A binder to this site must cover nonpolar groups on an exposed stretch of β-strand while accommodating the charged side chains beside it. The target is the double-stranded RNA-binding (DRBM) domain of ribonuclease 3 from Brucella suis biovar 1, and the binder is a nanobody. Every structure and every effect on binding described here comes from computation, not experiment.

Target sequence: DAKTELQEWAHQQGNVHPVYAILSRSGPDHDPLFLVEVTVKGFAPEKGEGRSKRIAEQSAAEAMLYREGV

Starting nanobody: QVQLQESGGGTVQPGGSLKLSCSAAPESISRFQSVGWFRQAPGQEREFVAGIIKIDGSTYYADSVKGRFTISRDNAMNAVYLQMNSVKAEDTAVYYCAADELIVPFDWGYLIDYWGQGTQVTVSS

Predicted structure:
Amino acid sequence: DAKTELQEWAHQQGNVHPVYAILSRSGPDHDPLFLVEVTVKGFAPEKGEGRSKRIAEQSAAEAMLYREGV
Amino acid sequence: QVQLQESGGGTVQPGGSLKLSCSAAPESISRFQSVGWFRQAPGQEREFVAGIIKIDGSTYYADSVKGRFTISRDNAMNAVYLQMNSVKAEDTAVYYCAADELIVPFDWGYLIDYWGQGTQVTVSS
């Protein structure tokens, strides 16, 4: 999955790994929207959204992989 | 399933010291970016006490405990500690360890995924 791919990619870049942070949680309790930011040292951060923290993490990882041409 | 386990609770006299420990199993506490201590006295809402962020080691404290409590992380020992010094009657509460794989602001404690079962601290003469 994207989180695993990003972790492998980050390790290859300089033995670094991704760190995820919650930026916001919005919407009603039964239909939340999480915004998550992923950071890899030395690279600009990326963001992702999802109905769970896990989905938002995967979205952020996918966005970074896409941006970096992985 | 990862479970958090608190230890070190008990009875302590005012002005005394107590050290709480939080560990995780089957995975290590090192899995978590955010680890914090919260407490709840009877009839009160749960409140933040202290927290530590793995990536940069930043620590955060509630105003009521600043200068008296110290949070630290020792991944080799699979533990996050809360050193409680100069304790007061108002520190009497159940103390909960809480942890999240993401960086979570501690005033958003309701978003933290993993919670221990709690350990009682009683400050009494």
């Amino acid at each position: 999955d994207a989180k695993t791919e990003l972790q492998e990619w980050a390790h290859q870049q300089g033995n670094v790994h991704p760190v995820y942070a919650i930026l916001s949680r919005s919407g009603p309790d039964h239909d939340p929207l999480f915004l998550v930011e992923v950071t890899v040292k030395g690279f600009a951060p990326e963001k992702g959204e999802g109905r769970s923290k896990r989905i938002a993490e995967q979205s952020a990882a996918e966005a970074m992989l896409y941006r970096e041409g992985v | 399933q990862v479970q958090l386990q608190e230890s070190g609770g008990g009875t302590v006299q005012p002005g005394g010291s107590l050290k709480l420990s939080c560990s995780a199993a089957p995975e290590s506490i090192s899995r978590f970016q955010s680890v914090g201590w919260f407490r709840q006295a009877p009839g009160q809402e749960r409140e933040f006490v202290a927290g530590i962020i793995k990536i940069d080691g930043s620590t955060y404290y509630a105003d009521s405990v600043k200068g008296r409590f110290t949070i630290s992380r020792d991944n080799a020992m699979n533990a996050v500690y809360l050193q409680m010094n100069s304790v007061k009657a108002e520190d009497t509460a159940v103390y909960y360890c809480a942890a999240d794989e993401l960086i979570v602001p501690f005033d958003w404690g309701y978003l933290i995924d993993y919670w221990g079962q709690g350990t009682q601290v009683t400050v009494s003469s």

Numbering runs sequentially along each chain, without an antibody numbering scheme. The target presents V19 through R25, F34 and V36, along with the helix residues K53 and E57. In the starting model, the binder's Q33 in CDR1 and I55 in CDR2 rest on V19, and CDR3 supplies the remaining contacts. All mutations are in the binder, and each variant is built on and compared with the current lead, initially the starting nanobody.

## Variant 1

Does I55→Q weaken or strengthen the binder's association with the target?

Prediction: It strengthens it, and the variant becomes the current lead. In CDR2, glutamine packs against the target's V19 just as isoleucine does. Its polar tip may suit a partly exposed position, but the contacts alone do not explain the gain.

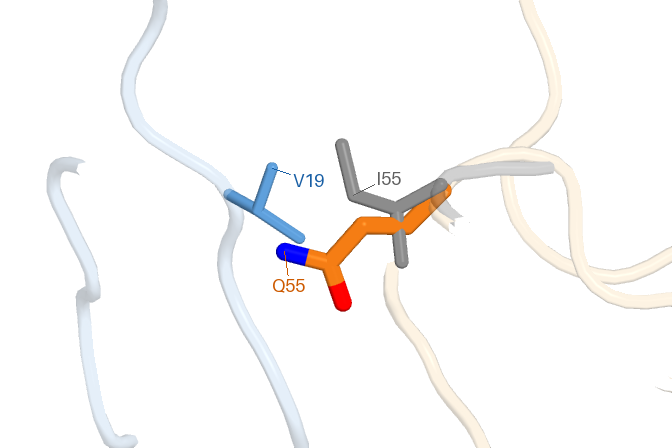
I55→Q beside V19, with the old side chain in gray, the new one in orange and target residues in blue. Only one of the repeated predictions is pictured each time, with dashes for its possible hydrogen bonds; the description keeps to bonds found in a majority of the models.

## Variant 2

What does I103→T/Y110→H/L111→W do to the interaction?

Prediction: It loosens it greatly, leaving no reliable bound model. In the current lead's CDR3, I103 covers the target's V19 and A21, Y110 grazes R25, and L111 lies against I22 and R25. Added polarity at 103 or bulk at 111 could be responsible, but this variant cannot separate the mutations.

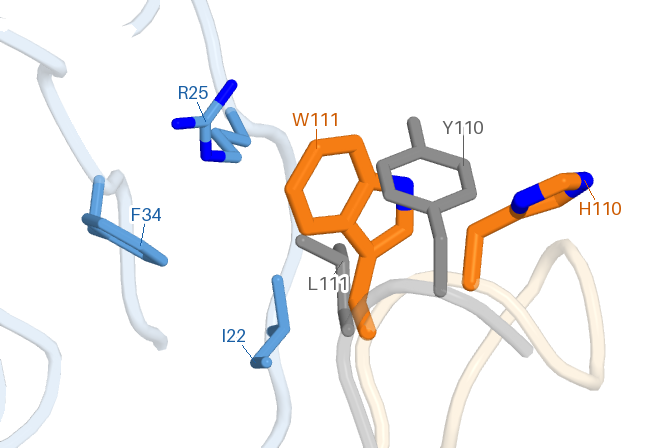
L111→W and Y110→H near the target's I22, R25 and F34, with the variant laid onto the earlier design's pose.

## Variant 3

Would R31→S count as an affinity-maturing change?

Prediction: No, affinity stays about flat, and the mutation is not kept. Neither arginine nor serine at this CDR1 position makes lasting contact with the target, which probably explains why losing the charge matters so little.

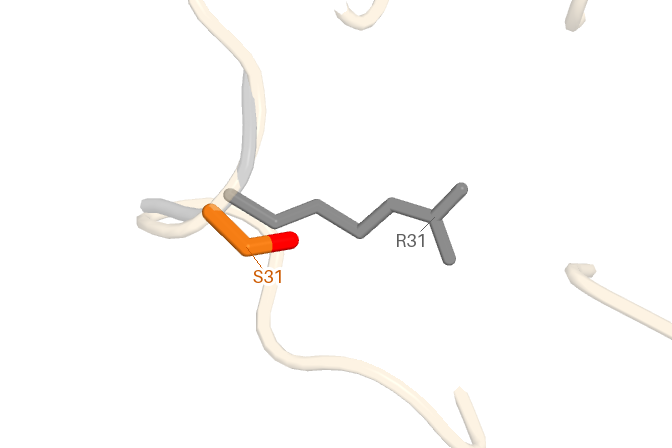
R31→S, with no target residue close enough to be drawn.

## Variant 4

Would you expect L102→F/I103→V/D113→T to loosen the binder's hold?

Prediction: Yes, it loosens. F102 touches the same target residues as leucine: Y20, I22, V36, K53 and E57. V103 keeps the backbone hydrogen bonds to Y20 and I22 but no longer reaches V19, and T113 trades a salt bridge with K53 for a hydrogen bond. The binder's V104 also loses I22. Any of these differences could contribute.

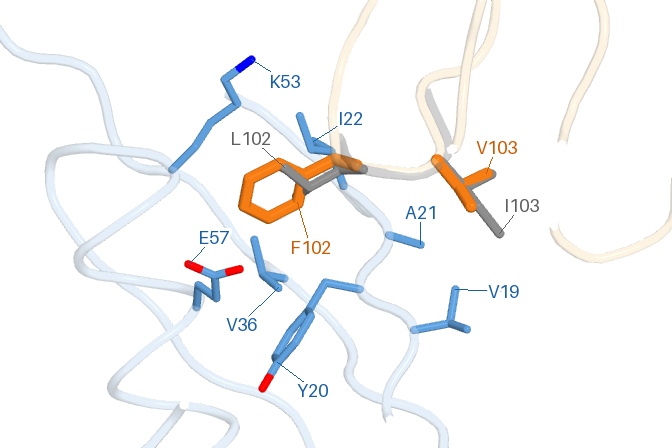
L102→F and I103→V among the target's V19 to I22, V36, K53 and E57.

## Variant 5

Is the association stronger or weaker with W108→L?

Prediction: Neither, so the current lead stands. Tryptophan at this CDR3 position lies across the target's I22, L23 and S24, whereas leucine makes no persistent contact. The large ring apparently brings little net benefit despite the surface it covers.

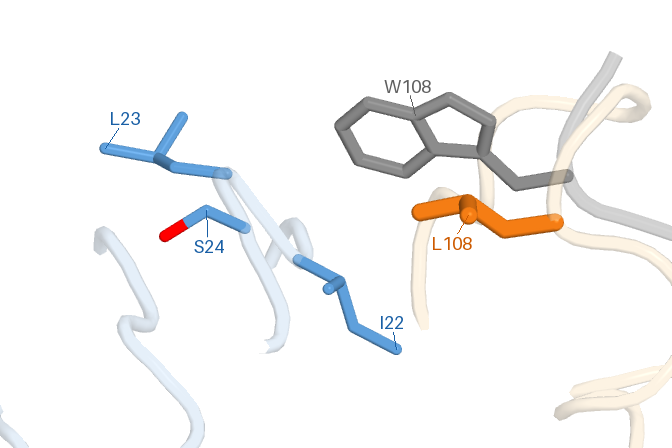
W108→L beside the target's I22, L23 and S24.

## Variant 6

Say what I112→L does to the interaction.

Prediction: Nothing notable, and it is not adopted. I112 in CDR3 only brushes the target's K53, and leucine loses that touch. The neighboring L111 also loses its packing on I22, yet these shifts have no clear cost.

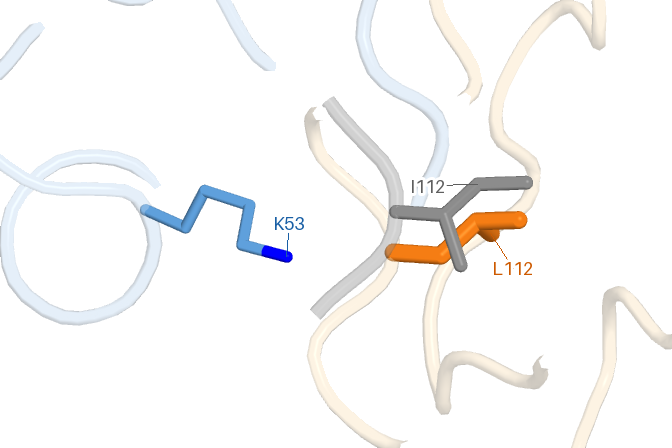
I112→L near the target's K53.

## Variant 7

Does R31→S/E101→D/W108→L mature affinity?

Prediction: Yes, and all three mutations pass into the current lead. Positions 31 and 101 have no stable target contact before or after, and L108 gives up tryptophan's packing on I22, L23 and S24, so the contacts do not explain the gain. R31→S and W108→L are each neutral alone. The shorter acid at 101 may help shape CDR3, but it is never tested separately, and the benefit may need the combination.

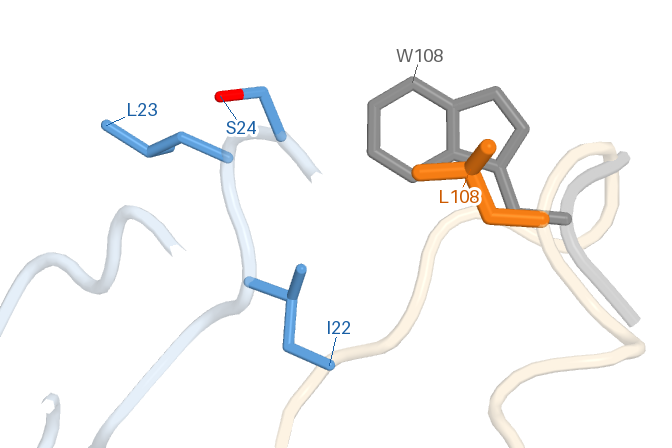
The W108→L mutation of this variant, with the target's I22, L23 and S24.

## Variant 8

Should D100→G loosen the binder's hold?

Prediction: Yes, severely. D100 in CDR3 forms a salt bridge with the target's K53, and glycine has no side chain to replace it. Losing that charge pairing is the likeliest cause, though glycine may also make the loop more flexible.

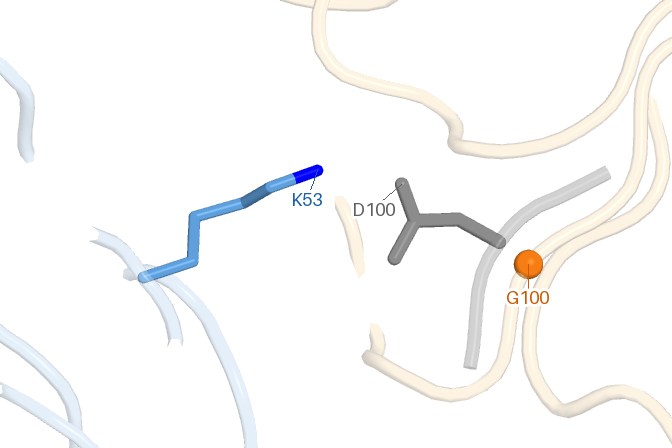
D100→G opposite the target's K53.

## Variant 9

Does L102→I weaken or strengthen the association?

Prediction: It strengthens it, and I102 joins the current lead. Leucine here packs against the target's Y20, I22 and E57. Isoleucine keeps these and adds K53, while the binder's Y110 settles onto R25. A β-branched side chain favors an extended backbone and may fit better between the target's strand and helix.

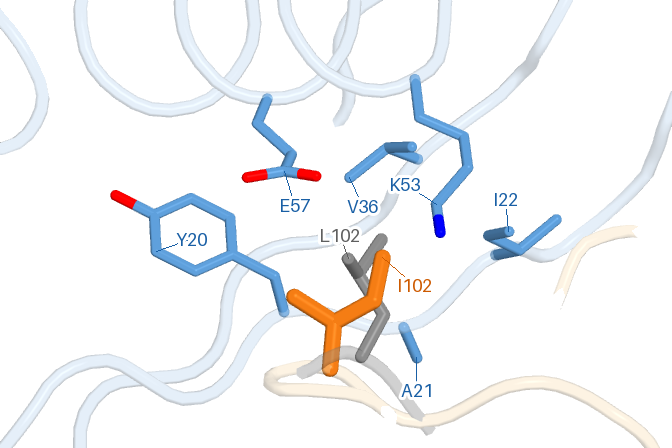
L102→I with the target's Y20, A21, I22, V36, K53 and E57.

## Variant 10

How does I103→F affect the interaction?

Prediction: It loosens it sharply, and no dependable binding pose emerges. I103 packs on the target's V19 and A21 while its backbone hydrogen-bonds to Y20 and I22, like one β-strand pairing with another. Phenylalanine is also nonpolar, so the trouble is probably shape: its ring may not fit with the backbones so close.

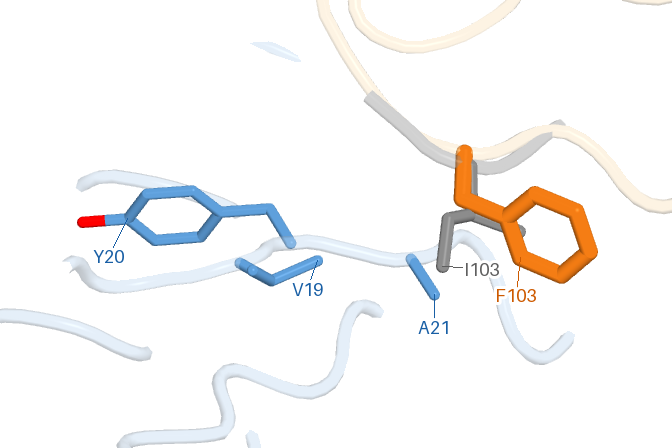
I103→F beside the target's V19, Y20 and A21.

## Variant 11

Would L108→W/Y110→F/L111→T be considered affinity-maturing?

Prediction: No, it erodes affinity heavily, and the bound arrangement becomes uncertain. In the current lead, L108 skims the target's I22 and R25, Y110 rests on R25, and L111 packs against I22, R25 and F34. Tryptophan at 108 is tolerated in earlier designs, and phenylalanine retains the ring at 110. That makes the smaller, more polar T111 a suspect, though it is not isolated.

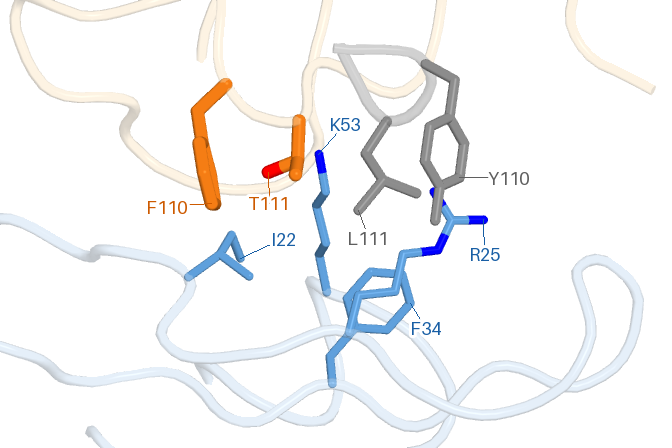
L111→T and Y110→F near the target's I22, R25, F34 and K53.

## Variant 12

Would you expect D100→Q to loosen the hold?

Prediction: Yes, drastically, with no trustworthy model of the complex. Glutamine can form hydrogen bonds, but it is longer than aspartate and cannot make a salt bridge with the target's K53. Together with the glycine result, this suggests that the position needs a well-placed negative charge.

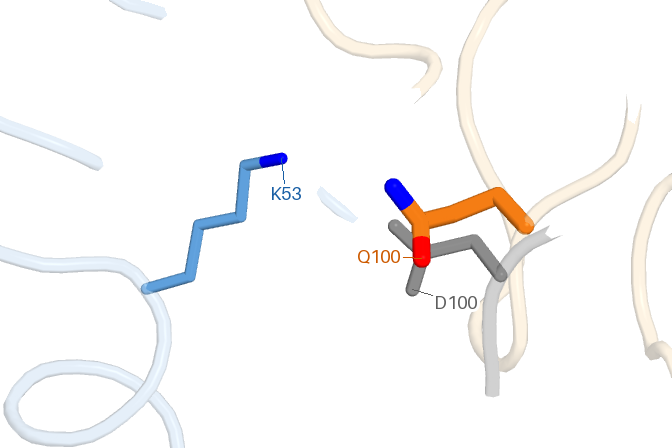
D100→Q near the target's K53.

## Variant 13

Does the L108→F variant associate more strongly or more weakly?

Prediction: More weakly. Phenylalanine packs on the target's I22 and S24, where leucine only skims I22 and R25, so closer contact does not guarantee improvement. Bulk alone is a poor explanation, since the larger tryptophan matches leucine in an earlier design. The contacts leave this loss unexplained.

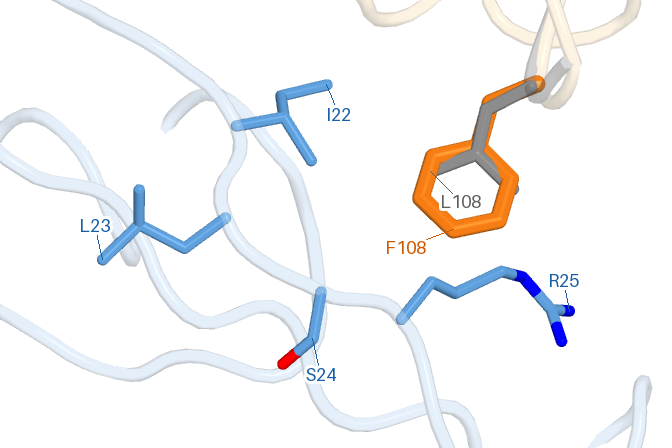
L108→F alongside the target's I22, L23, S24 and R25.

## Variant 14

Say what I102→P/I103→A/P105→S does to the interaction.

Prediction: It loosens it greatly, and the binder has no convincing placement. The original residues together cover the target's V19 through I22, with P105 on I22. Proline can distort the backbone next to the strand pairing, alanine removes nonpolar surface, and serine frees a constrained part of the loop. Their individual shares are unknown.

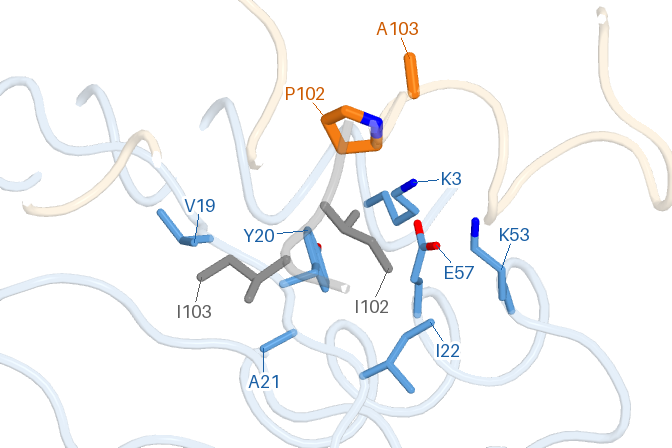
I102→P and I103→A near the target's V19 to I22, K53 and E57, with the variant laid onto the earlier design's pose.

## Variant 15

Is Y110→Q an affinity-maturing change?

Prediction: No, affinity is about the same, and tyrosine stays. Its ring rests against the target's R25, while glutamine finds no regular partner. This contact appears to be dispensable.

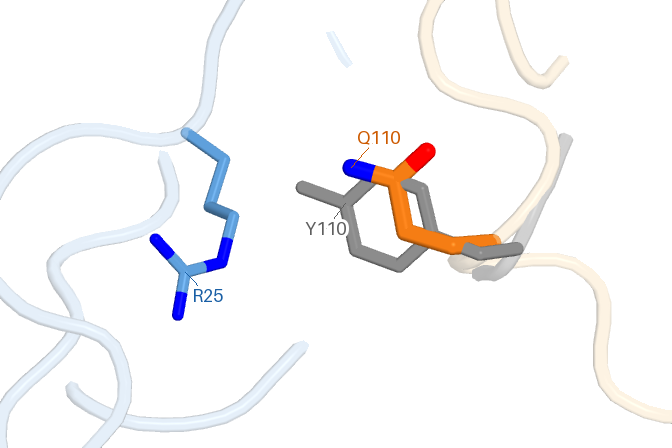
Y110→Q beside the target's R25.

## Variant 16

Is L108→K likely to loosen the binder's hold?

Prediction: Yes, by a wide margin. Lysine replaces leucine's light touch on I22 and R25 with a hydrogen bond to the backbone of the target's L23. Meanwhile the binder's P105 loses I22, Y110 loses R25 and L111 loses F34. The new bond, or a positive charge near R25, may pull the loop out of position.

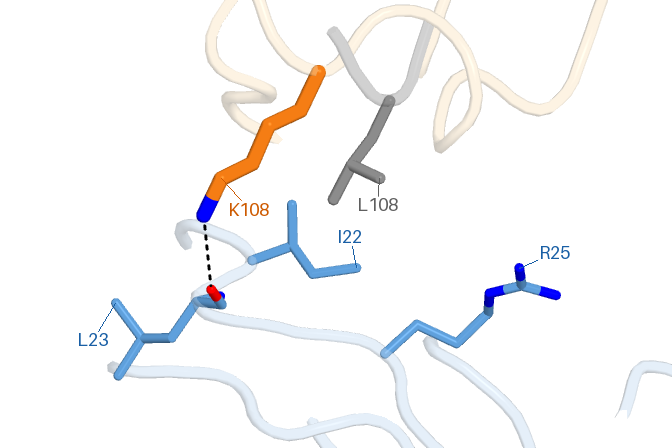
L108→K with the target's I22, L23 and R25.

## Variant 17

Does L111→S strengthen or weaken the association?

Prediction: It weakens it greatly. Serine preserves the backbone hydrogen bond to the target's K53 but loses leucine's packing on I22, R25 and F34. This points to the nonpolar side chain as a major contributor, and is consistent with the poor showing of the variant containing T111.

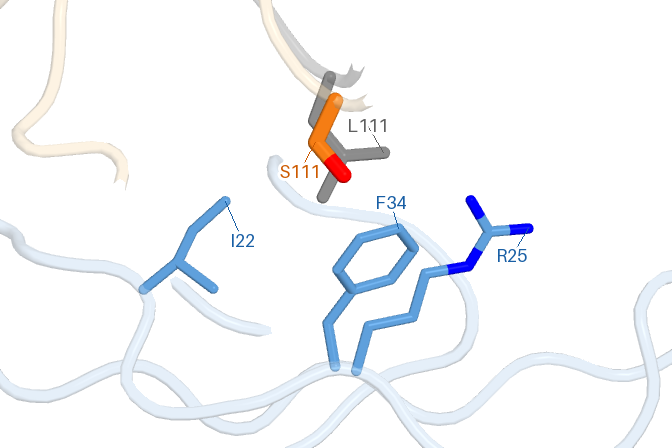
L111→S facing the target's I22, R25 and F34.

## Variant 18

What happens to the interaction with I103→T?

Prediction: It loosens sharply. Threonine retains the backbone bonds to the target's Y20 and I22 and the packing on A21, but loses V19. The binder's Q33 comes to rest on V19 without making up the difference. Threonine shares isoleucine's β-branching, so nonpolar character and reach probably matter too.

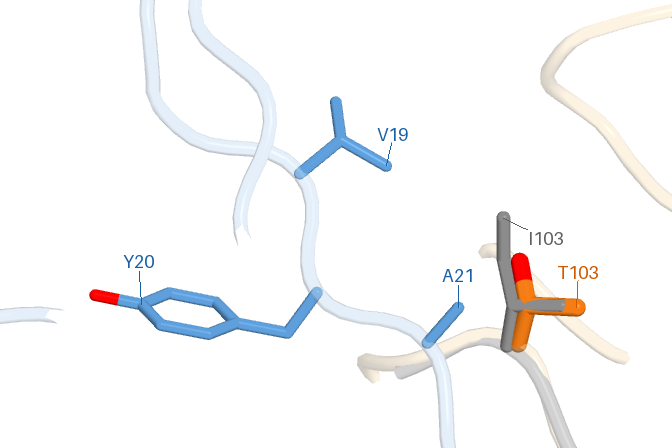
I103→T beside the target's V19, Y20 and A21.

## Variant 19

Would D113→Y mature affinity?

Prediction: No, it erodes affinity. D113 in CDR3 forms a salt bridge with the target's K53, which tyrosine scarcely reaches. The loss is milder than those at position 100, suggesting that D113 is the supporting partner of this lysine.

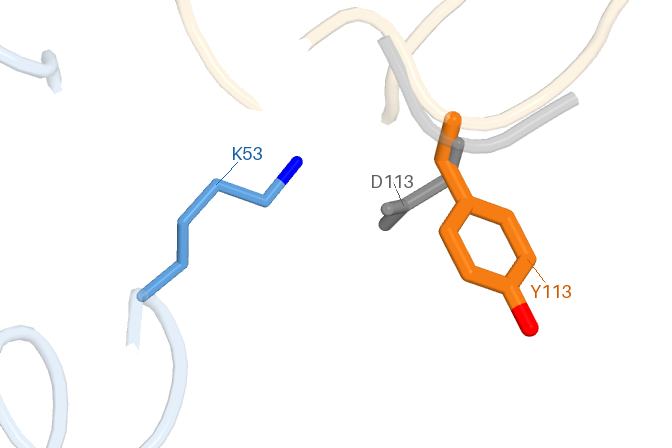
D113→Y near the target's K53.

## What this target wants

The best design is variant 9, carrying R31→S/I55→Q/E101→D/L102→I/W108→L. It is predicted to bind far better than the starting nanobody, and its interface is modelled with confidence.

Final sequence: QVQLQESGGGTVQPGGSLKLSCSAAPESISSFQSVGWFRQAPGQEREFVAGIIKQDGSTYYADSVKGRFTISRDNAMNAVYLQMNSVKAEDTAVYYCAADDIIVPFDLGYLIDYWGQGTQVTVSS

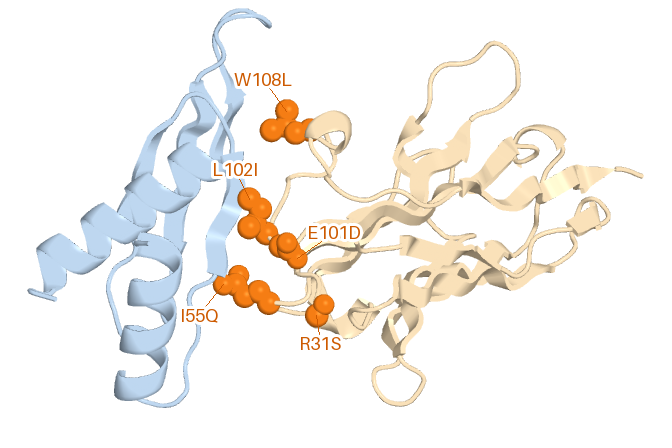
The final complex, with the target in pale blue, the binder in pale orange and the side chains that differ from the start as orange spheres.

The predictions favor a CDR3 that pairs its backbone with the target's Y20 and I22 and covers the surrounding surface with aliphatic side chains. Isoleucine is preferred at binder position 103, over V19 and A21, and outperforms leucine at 102, between strand and helix. L111 supplies nonpolar packing on I22, R25 and F34, with V104 and P105 also resting on I22. The target's K53 favors aspartate at both 100 and 113, especially 100.

At the margins, glutamine is favored over isoleucine at 55, and D101 appears only as part of a favorable combination. Positions 31, 110 and 112 tolerate the single mutations tried. Position 108 accepts leucine or, in earlier designs, tryptophan.

The predictions argue against removing either acid that pairs with K53, placing phenylalanine or threonine at 103, shrinking L111 to a small polar residue, or putting phenylalanine or especially lysine at 108.